# Reading a Greasy, Acidic Surface: Binder Edits on a CheX-like Domain

How does a small protein hold a surface that changes character every few ångströms? This site mixes oily side chains, which want to be covered, with acidic ones, which want a polar or positive partner. Beside them runs a strand whose backbone can hydrogen-bond to a neighbor. A binder has to satisfy all three at once, and a side chain that suits one patch may fail at the next.

The target is a chemotaxis phosphatase CheX-like domain-containing protein from a Marinimicrobia bacterium. The binder is a 72-residue miniprotein. Every structure and every binding effect described here is computed; none has been measured.

Target sequence: MILLGGKMETDRRKLLSEIFCDAVEKFAFMFGEPAEREDLSPVGSGYVDARMTFEGEMTGDIAIMVPDKMCMEIAANILGVNSDDEQAINLAIDSIKEVLNVTCGQVLTAIAGEEALFNLSIPEVSKLDASGWTKMLNKTETIGFLVDDYPVLLYFSLNE

Starting binder sequence: MSREERLRIRIAFLIDYLKIQARFKNPNPTSLELIEFLFSILKKSFSDVDDEEIEEMAEEFYEIFDKIKKRR

Structure prediction before any mutation:
């Protein structure tokens, strides 16, 4: 059987975009819109990549890459403090992990249904520079966003 | 948006997230601990709010959370 990837990829990208923007709005009160590659060139020097795998009815991986300052803003919004507050700085990495976890769960529910069961890995976080950002930006699976003027990348891939 | 409305939205979102975790075969234990920690910070940060809805939401949160923990 020949798989027709164009329409399915477009529908999946729209679904992923809607789920991610809704999650970041509700979790962090930040407003995202899909963005074109030209609007997502790296600015600044530090990025955080959070990623995890899932296993079950489907197997694959999901990742979010954001500027490191955005992680502090997410934590600050959750806590109701300024992003330079020590509490927000201390929770910044955990906050992006939770954005990833929420996004992953909602995506898997939307694609596989409410009855599907999955094993989720623990999110792993790494720091990357502009080179790592550009490498992810250039992957076909990657969807870009501007979230309150922060550039953000979402990666989702099924192993099937 | 008022402080109380933001608190309600955040707690409701954590509850919805717990419901999603309840459908997974092996919920991430680190994520569950972090969710409980974030919930306790949110509730403590707004502890001067006398809001029956927030108390009902807190009861719902722990009901679901305990249910997930029992399956482990």
């Amino acid at each position: 059987m020949i798989l027709l990837g164009g329409k399915m990829e477009t529908d999946r990208r729209k679904l992923l975009s809607e789920i991610f923007c809704d999650a970041v709005e509700k979790f962090a009160f930040m407003f995202g819109e899909p963005a074109e590659r030209e609007d997502l060139s790296p600015v600044g020097s530090g990025y955080v990549d959070a990623r995890m795998t899932f296993e079950g009815e489907m197997t694959g991986d999901i990742a979010i890459m954001v500027p490191d300052k955005m992680c502090m803003e997410i934590a600050a919004n959750i806590l109701g403090v300024n992003s330079d507050d020590e509490q927000a700085i201390n929770l910044a990495i955990d906050s992006i992990k939770e954005v990833l976890n929420v996004t992953c769960g909602q995506v898997l529910t939307a694609i596989a249904g409410e009855e599907a069961l999955f094993n989720l890995s623990i999110p792993e976080v790494s720091k990357l520079d502009a080179s790592g950002w550009t490498k992810m930006l250039n992957k076909t699976e990657t969807i870009g966003f501007l979230v309150d003027d922060y550039p953000v990348l979402l990666y989702f891939s099924l192993n099937e | 948006m008022s402080r109380e409305e933001r608190l309600r939205i955040r707690i409701a979102f954590l509850i919805d997230y717990l419901k999603i975790q309840a459908r997974f075969k092996n919920p991430n234990p680190t994520s569950l601990e972090l969710i409980e920690f974030l919930f306790s910070i949110l509730k403590k940060s707004f502890s001067d709010v006398d809001d029956e809805e927030i108390e009902e939401m807190a009861e719902e949160f722990y009901e679901i959370f305990d249910k997930i923990k029992k399956r482990r």

On the target, Phe27, Phe29, Ile78, Leu79, Leu91 and Val102 supply much of the oily surface, Asp94, Glu98, Glu114 and Glu115 the acid, and Phe118 to Leu120 the strand. The binder meets them with helix 1, a loop around residues 24 to 30, and helix 2. The starting design is the first reference; each variant is compared with the reference of its moment.

1. What happens when a branched oily residue on helix 2 becomes a small polar one, in I41T? In the reference, the binder's Ile41 rests against the target's Leu79. With the edit, predicted binding is stronger, and I41T joins the reference. Thr41 makes only slight contact with the target's Ile78, while elsewhere the binder's Phe24 reaches the target's Leu108 and its Leu34 reaches Ser95. The binder's Asn26 loses a hydrogen bond to the target's Asn119, so the contacts do not clearly explain the gain.

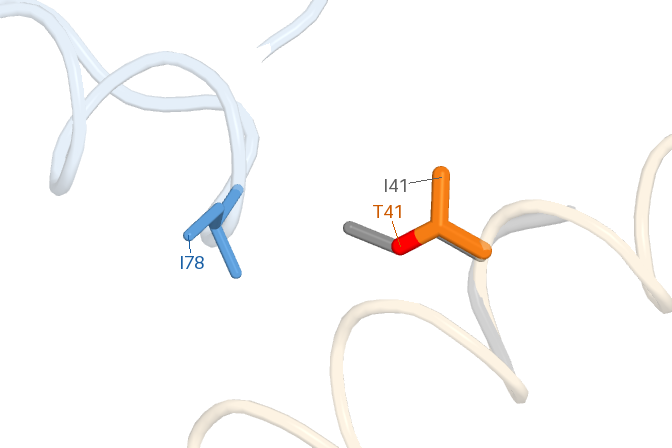
Close-up of I41T with the target's Ile78, the old side chain in gray, the new one in orange and target residues in blue, the old binder laid onto the new pose. Throughout, dashed lines are the polar contacts of just the one model drawn; the text goes by what most predictions agree on, which may be fewer bonds.

2. Can two aromatic residues give way to aliphatic ones, in F13I + F37L? Phe13, on helix 1, lies against the target's Ala23, Lys26, Val102 and Gln106; Phe37, on helix 2, covers the target's Leu79. The pair is predicted to destabilize the complex severely, and the reference stands. The model settles on no trustworthy arrangement, so there are no new contacts to read. Lost aromatic surface may contribute, but the two edits cannot be separated here.

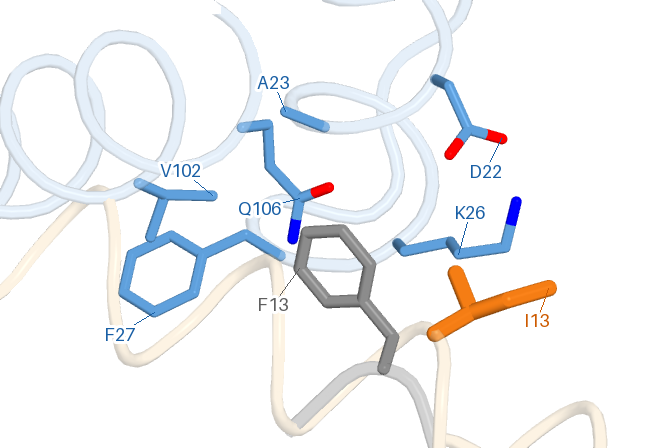
Close-up of F13I with the target's Asp22, Ala23, Lys26, Phe27, Val102 and Gln106, the variant laid onto the earlier design's pose.

3. What do a shorter polar side chain in the loop and a new aromatic on helix 2 do together, in K25N + E33F? The binder's Lys25 pairs backbone to backbone with the target's Phe118 and Leu120 and touches Asn119, whereas Glu33 has no steady target contact. Predicted binding is stronger, and both edits are carried forward. Asn25 keeps the backbone pairing and adds a hydrogen bond to the target's Asn119; Phe33 now covers the target's Leu91. Polar matched to polar and oily to oily is a plausible reason, though the credit stays shared.

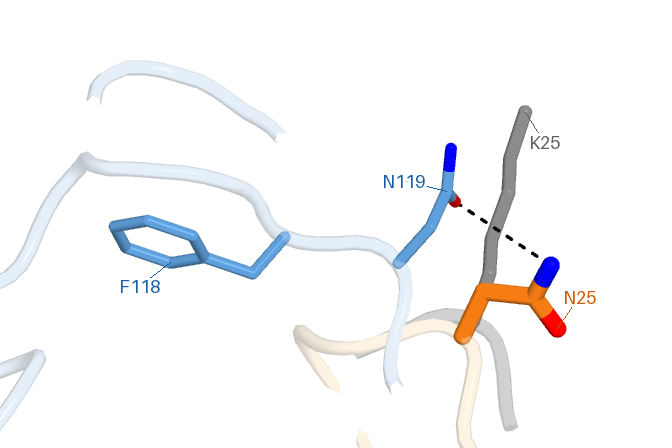
Close-up of K25N with the target's Phe118 and Asn119.

4. How does the interface respond to Y17S + N28I, one edit on helix 1 and one in the loop? Tyr17 hydrogen-bonds to the target's Glu98 and lies against Glu98, Asn101 and Val102, while Asn28 touches the target's Pro123. Predicted binding is much weaker, and the reference is unchanged. Ser17 keeps only Val102, Ile28 merely grazes Asn101, and the binder's Ile35 comes away from the target's Phe27. Serine is probably too small to replace tyrosine's coverage, but N28I may share the blame.

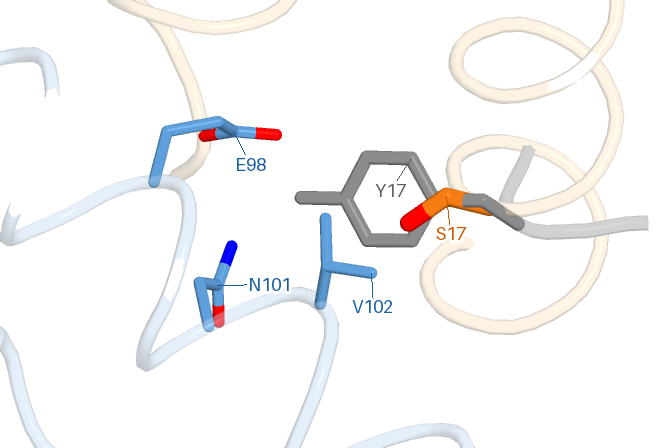
Close-up of Y17S with the target's Glu98, Asn101 and Val102.

5. What if four oily residues are swapped for other oily ones, in I11L + F24L + I35V + F37L? Ile11, on helix 1, has no steady target contact. In the loop, Phe24 touches the target's Gly105, Leu108, Phe118 and Leu120; on helix 2, Ile35 meets Phe27 and Glu98, and Phe37 meets Leu79. The set is predicted to stabilize the complex, and all four edits enter the reference. Leu24 keeps Phe118 and Leu120 but gives up Gly105 and Leu108. Val35 holds its contacts, Leu37 adds the target's Ile78, and the binder's Arg23 gains Glu115. Leaner side chains may fit better here, though no single edit can claim the result.

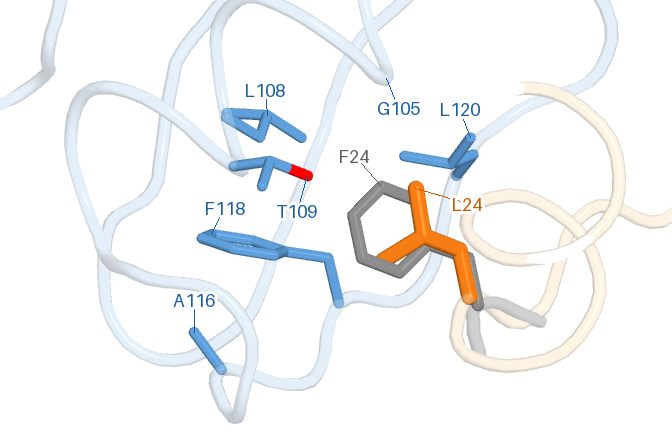
Close-up of F24L with the target's Gly105, Leu108, Thr109, Ala116, Phe118 and Leu120.

6. Suppose a charge leaves helix 1 and another enters the loop, in R10L + L24K. Does the complex hold? Arg10 lies along the target's Lys26 and Phe29, and Leu24 sits on the target's Phe118 and Leu120. The pair is predicted to destabilize the complex severely, so the reference stays. No dependable pose emerges, and no new contacts can be described. A charged lysine is a poor match for the oily Phe118 and Leu120, which may be part of the reason.

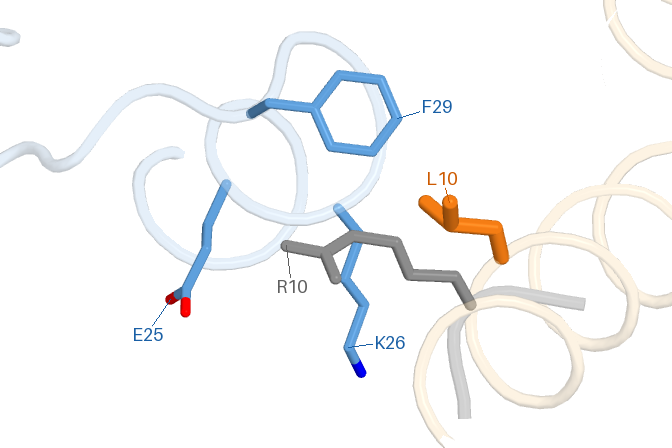
Close-up of R10L with the target's Glu25, Lys26 and Phe29.

7. What follows from F13Y + Y17E + I20V + L24I, three edits along helix 1 and one in the loop? Phe13 covers the target's Ala23, Lys26, Val102 and Gln106; Tyr17 hydrogen-bonds to Glu98; Ile20 touches Gly105 and Gln106; Leu24 covers Phe118 and Leu120. Predicted binding is far weaker, and nothing is adopted. Tyr13 and Val20 each lose Gln106, Ile24 loses Phe118, and Glu17 sits near the target's Glu98. Two negative charges side by side likely repel, although the other three edits may also cost something.

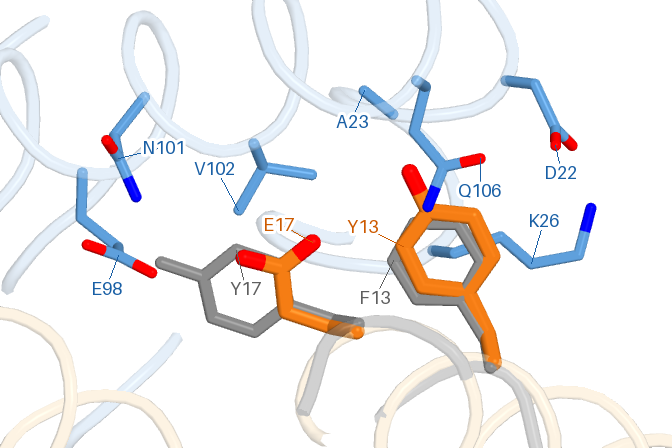
Close-up of F13Y and Y17E with the target's Asp22, Ala23, Lys26, Glu98, Asn101, Val102 and Gln106.

8. Can the loop and helix 2 take larger or more polar side chains, in P27F + S31Y + L34Q + V35L? Pro27 touches the target's Leu120, Ser121 and Ile122, and Ser31 lightly meets Glu98 and Asn101. Leu34 rests on Asp94 and Ser95, Val35 on Phe27 and Glu98. The complex is predicted to be strongly destabilized, and the reference holds. The model gives no reliable placement, so the contacts cannot show which edit matters. Added bulk at positions 27 and 31 is one possible cause.

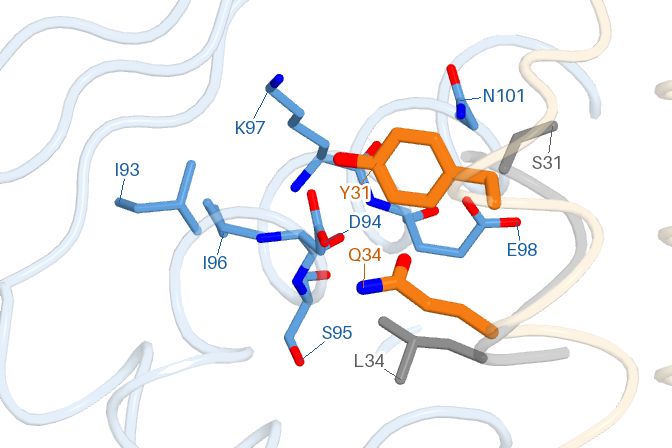
Close-up of L34Q and S31Y with the target's Ile93, Asp94, Ser95, Ile96, Lys97, Glu98 and Asn101, the variant laid onto the earlier design's pose.

9. Does more oily surface in the loop help, in L24F + N26L? Leu24 covers the target's Phe118 and Leu120, and its near neighbor Asn26 touches Leu120. Predicted binding is much weaker, and the reference remains. Phe24 does regain the target's Gly105, but Leu26 has only light contact with Asn119 and Leu120. Between them, the binder's Asn25 loses its backbone pairing with the target's Phe118 and its hydrogen bond to Asn119. The larger side chains may disturb that polar pairing.

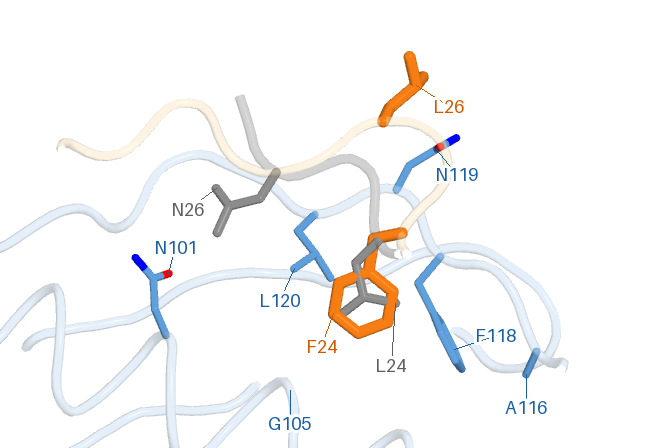
Close-up of L24F and N26L with the target's Asn101, Gly105, Ala116, Phe118, Asn119 and Leu120.

10. What becomes of the complex with R10K + I20F + L24F + N25K? Arg10 lies on the target's Lys26 and Phe29, Ile20 on Gly105 and Gln106, and Leu24 on Phe118 and Leu120, while Asn25 pairs with the strand and hydrogen-bonds to Asn119. The set is predicted to weaken binding greatly, and the reference is kept. Lys10 retains only Phe29, Phe20 trades Gln106 for Leu120, Phe24 loses Phe118, and Lys25 has no steady contact at all. Two added phenylalanines may crowd the loop, but the causes are tangled.

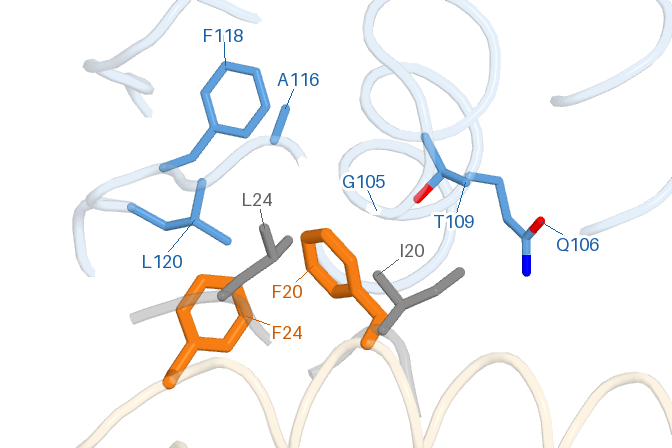
Close-up of I20F and L24F with the target's Gly105, Gln106, Thr109, Ala116, Phe118 and Leu120.

11. How do Y17S + N26L fare as a pair? Tyr17 on helix 1 hydrogen-bonds to the target's Glu98 and covers Asn101 and Val102; Asn26 in the loop touches Leu120. The complex is predicted to be far less stable, and the reference does not move. Ser17 only brushes Val102 and Gln106. Leu26 gains Asn101, yet the binder's Asn25 again loses its pairing with Phe118 and its bond to Asn119. The binder's Gln21 picks up a hydrogen bond to Glu98, which evidently does not compensate in the prediction for what is lost.

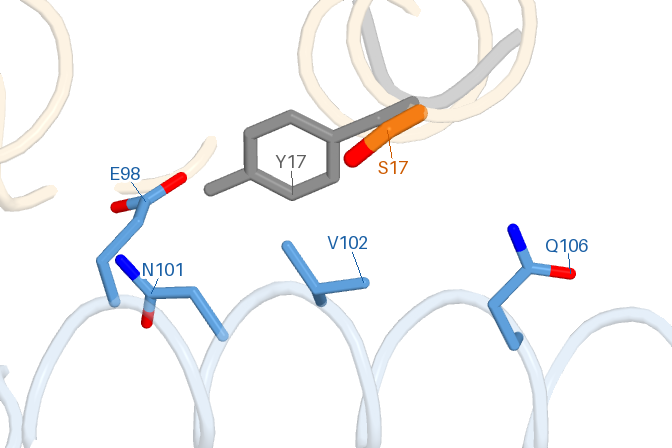
Close-up of Y17S with the target's Glu98, Asn101, Val102 and Gln106.

12. Might a large aromatic in the loop and a positive charge near the target's acid work together, in L24W + S31R? Leu24 covers the target's Phe118 and Leu120, while Ser31, on helix 2, only lightly meets Glu98 and Asn101. Predicted binding is much weaker, and neither edit is kept. Arg31 does form a salt bridge with Glu98 and touches Asn101 and Pro123. Trp24 gains Gly105 but loses Phe118, and the binder's Arg23 loses Glu115. Tryptophan's size may be a poor fit, though Arg31 is not cleared.

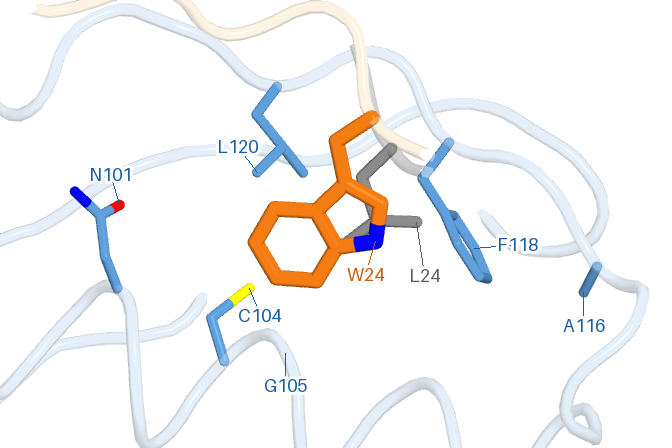
Close-up of L24W with the target's Asn101, Cys104, Gly105, Ala116, Phe118 and Leu120.

13. What does L24F do entirely by itself? Leu24 sits in the loop against the target's Phe118 and Leu120. Predicted binding is weaker, and leucine stays in the reference. Phe24 actually touches more of the target, adding Gly105 and Leu108. Elsewhere, though, the binder's Phe13 loses Gln106, its Arg23 loses Glu115, and its Val35 loses Phe27. The bulkier ring probably gains locally at the expense of the rest of the interface.

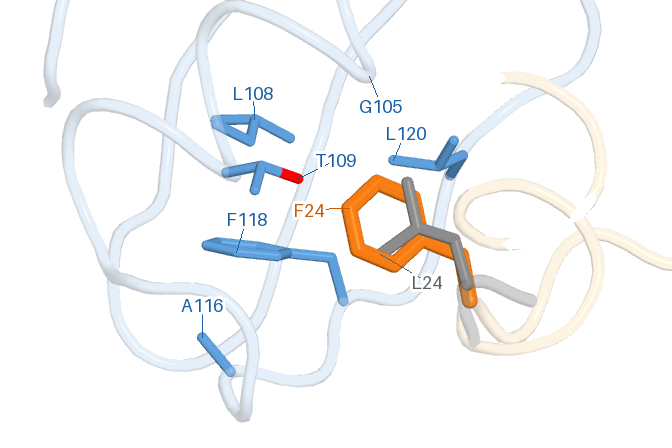
Close-up of L24F with the target's Gly105, Leu108, Thr109, Ala116, Phe118 and Leu120.

14. Can four scattered positions change at once, in L14F + Q21T + N28Q + L38H? On helix 1, Leu14 and Gln21 make only light contact, with the target's Phe27 and Asn101. Asn28 touches Pro123, and Leu38, on helix 2, covers Phe27 and Phe29. The set is predicted to destabilize the complex strongly, and the reference stands. Phe14 settles on Phe27, Thr21 touches nothing steadily, and Gln28 loses Pro123. His38 gains a hydrogen bond to the backbone of Phe27 but leaves Phe29. A more polar residue on an oily patch is a likely cost, not an isolated one.

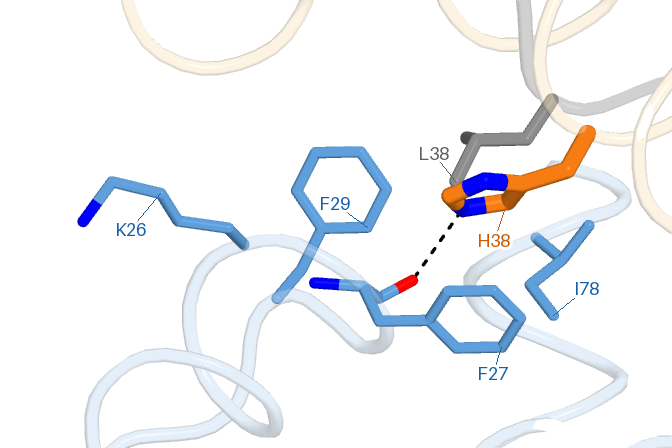
Close-up of L38H with the target's Lys26, Phe27, Phe29 and Ile78.

15. What if new charge faces the target's acids while the loop turns oilier, in L24W + N25L + P27I + L34R? Leu24 covers the target's Phe118 and Leu120; Asn25 pairs with the strand and bonds to Asn119; Pro27 touches Leu120, Ser121 and Ile122; Leu34 rests on Asp94 and Ser95. Predicted binding is far weaker, and the reference is retained. Arg34 forms salt bridges with Asp94 and Glu98. Yet Leu25 cannot replace the side-chain hydrogen bond to Asn119, Ile27 has no steady contact, and Trp24 loses Phe118. The loop losses may outweigh the new charge pairs.

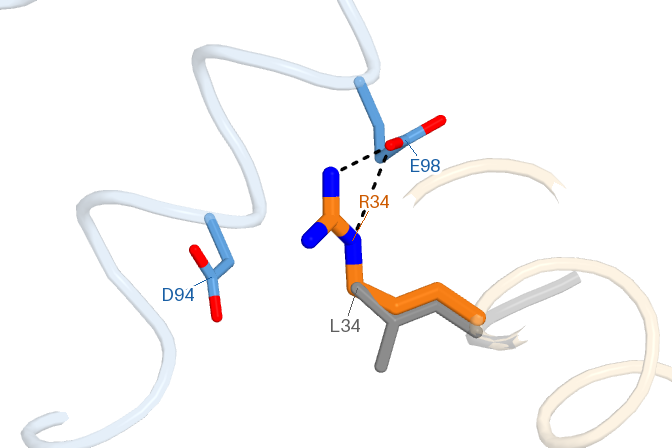
Close-up of L34R with the target's Asp94 and Glu98, the old binder laid onto the new pose.

16. How does the design take Y17S + P27K + F39K + D51E? Tyr17 bonds to the target's Glu98 and covers Asn101 and Val102, and Pro27 touches Leu120, Ser121 and Ile122. Phe39, on helix 2, and Asp51, in a later loop, have no steady target contact. The complex is predicted to be much less stable, and no edit is adopted. Ser17 keeps only Val102, and Lys27 keeps nothing; positions 39 and 51 remain without contact. Lost coverage at 17 and 27 is the likeliest reading, though F39K could act within the binder itself.

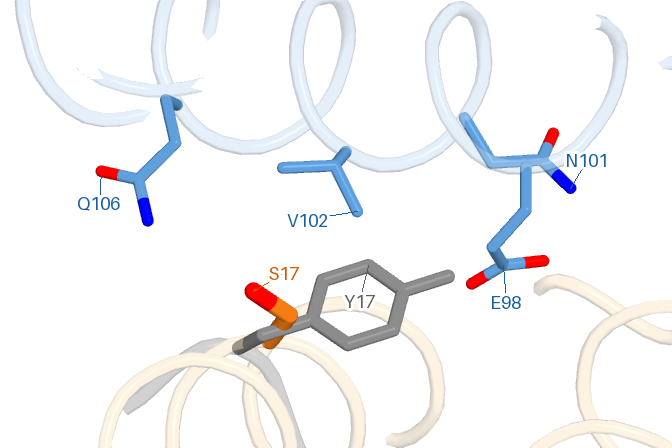
Close-up of Y17S with the target's Glu98, Asn101, Val102 and Gln106.

17. Does a larger aromatic serve at position 17, in R10K + Y17W + T41I + L42F? Arg10 lies on the target's Lys26 and Phe29, and Tyr17 bonds to Glu98. On helix 2, Thr41 grazes Ile78 and Leu42 covers Phe29. Predicted binding is much weaker, and the reference is unaltered. Trp17 keeps Val102 but loses the hydrogen bond to Glu98, Lys10 loses Lys26, Ile41 only skims Leu79, and Phe42 has no steady contact. Aromatic character alone seems not to replace tyrosine, though the other edits blur the point.

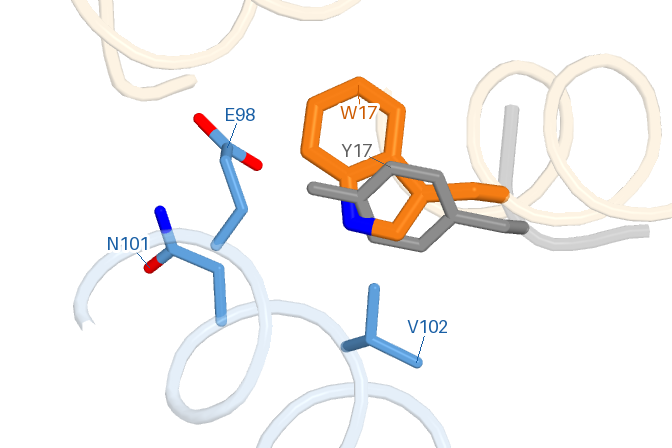
Close-up of Y17W with the target's Glu98, Asn101 and Val102.

18. And with Y17Q alone, can a polar, non-aromatic side chain do the work? Tyr17, on helix 1, hydrogen-bonds to the target's Glu98 and lies against Glu98, Asn101 and Val102. The edit is predicted to destabilize the complex, and tyrosine remains. Gln17 touches Val102 and Gln106 but makes no hydrogen bond to Glu98, and the binder's Val35 loses Phe27. Glutamine is polar but lacks the aromatic ring, which probably leaves this patch less well covered.

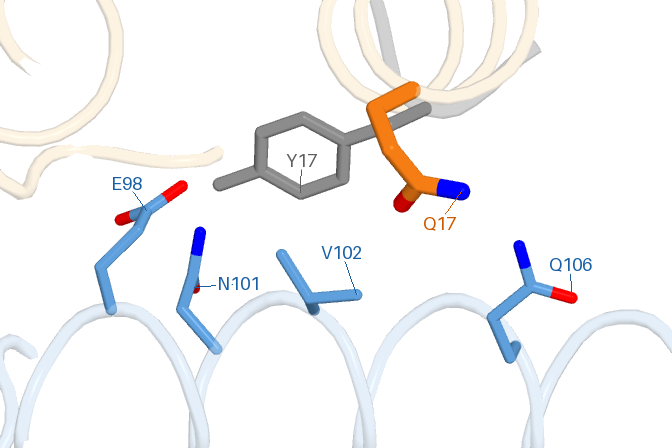
Close-up of Y17Q with the target's Glu98, Asn101, Val102 and Gln106.

19. What if two aromatics replace polar residues, in R23Y + S31F? Arg23, near the end of helix 1, hydrogen-bonds to the target's Thr109 and to the backbone of Glu114 and Ala116, and it also lies against Glu114, Glu115 and Leu117. Ser31, on helix 2, lightly meets Glu98 and Asn101. Predicted binding is far weaker, and the reference stays. The model finds no pose firm enough to show new contacts. Tyrosine lacks arginine's positive charge beside two glutamates, a probable but unisolated cause.

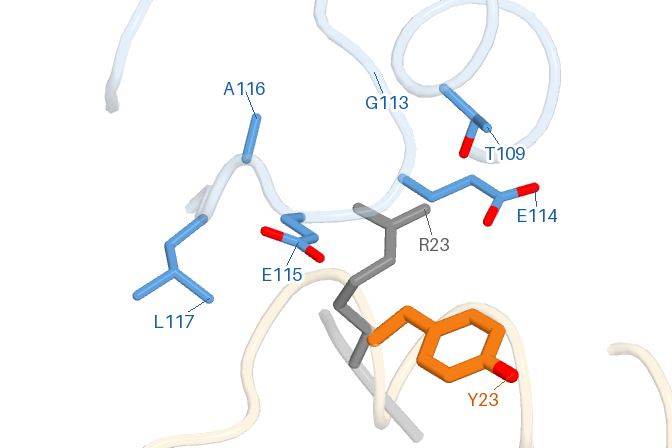
Close-up of R23Y with the target's Thr109, Gly113, Glu114, Glu115, Ala116 and Leu117.

The best design overall is therefore the reference set by the fifth variant. It differs from the start by I11L + F24L + K25N + E33F + I35V + F37L + I41T, and its predicted binding is far stronger than the starting design's.

Final binder sequence: MSREERLRIRLAFLIDYLKIQARLNNPNPTSLFLVELLFSTLKKSFSDVDDEEIEEMAEEFYEIFDKIKKRR

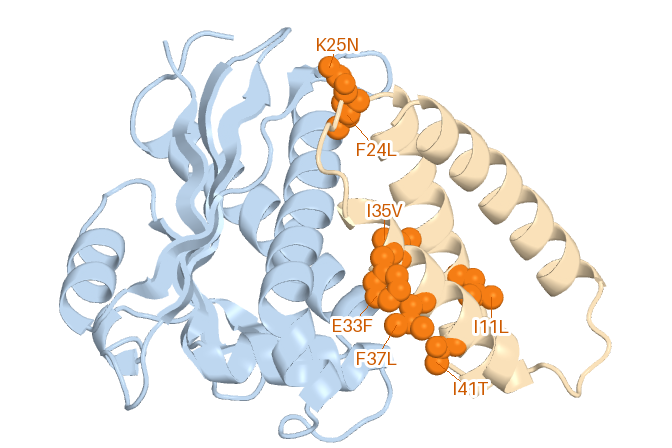
The whole final complex, target in pale blue and binder in pale orange, with the side chains that differ from the start as orange spheres.

What does this target want from a binder? On helix 1, the predictions favor tyrosine at 17, where an aromatic ring and a hydrogen bond to the target's Glu98 come together. Glutamine alone is weaker there, and serine, glutamate and tryptophan all appear in much weaker combinations. Phenylalanine at 13, isoleucine at 20 and arginine at 10 and 23 are also the residues to keep, though their replacements were only ever tested in company.

In the loop, leucine at 24 suits the target's Phe118 and Leu120. Phenylalanine there is weaker on its own, even with more contacts, so extra contact is no guarantee of a better interface. Asparagine at 25 fits the polar strand edge, and asparagine at 26 and proline at 27 are best left alone, with the caution that none of these was isolated.

On helix 2, the favored pattern is oily where the target is oily: phenylalanine at 33 for Leu91, leucine at 37 and 38, and valine at 35. Threonine at 41 is a gain shown singly, if not explained. Leucine at 34 and serine at 31 sit near acids, yet the variants that placed arginine there came out much weaker despite new salt bridges.

The things to avoid are negative charge near Glu98, charge over Phe118 and Leu120, and oversized side chains in the loop. The first two rest on grouped edits; for the third, L24F gives direct, though still only predicted, support.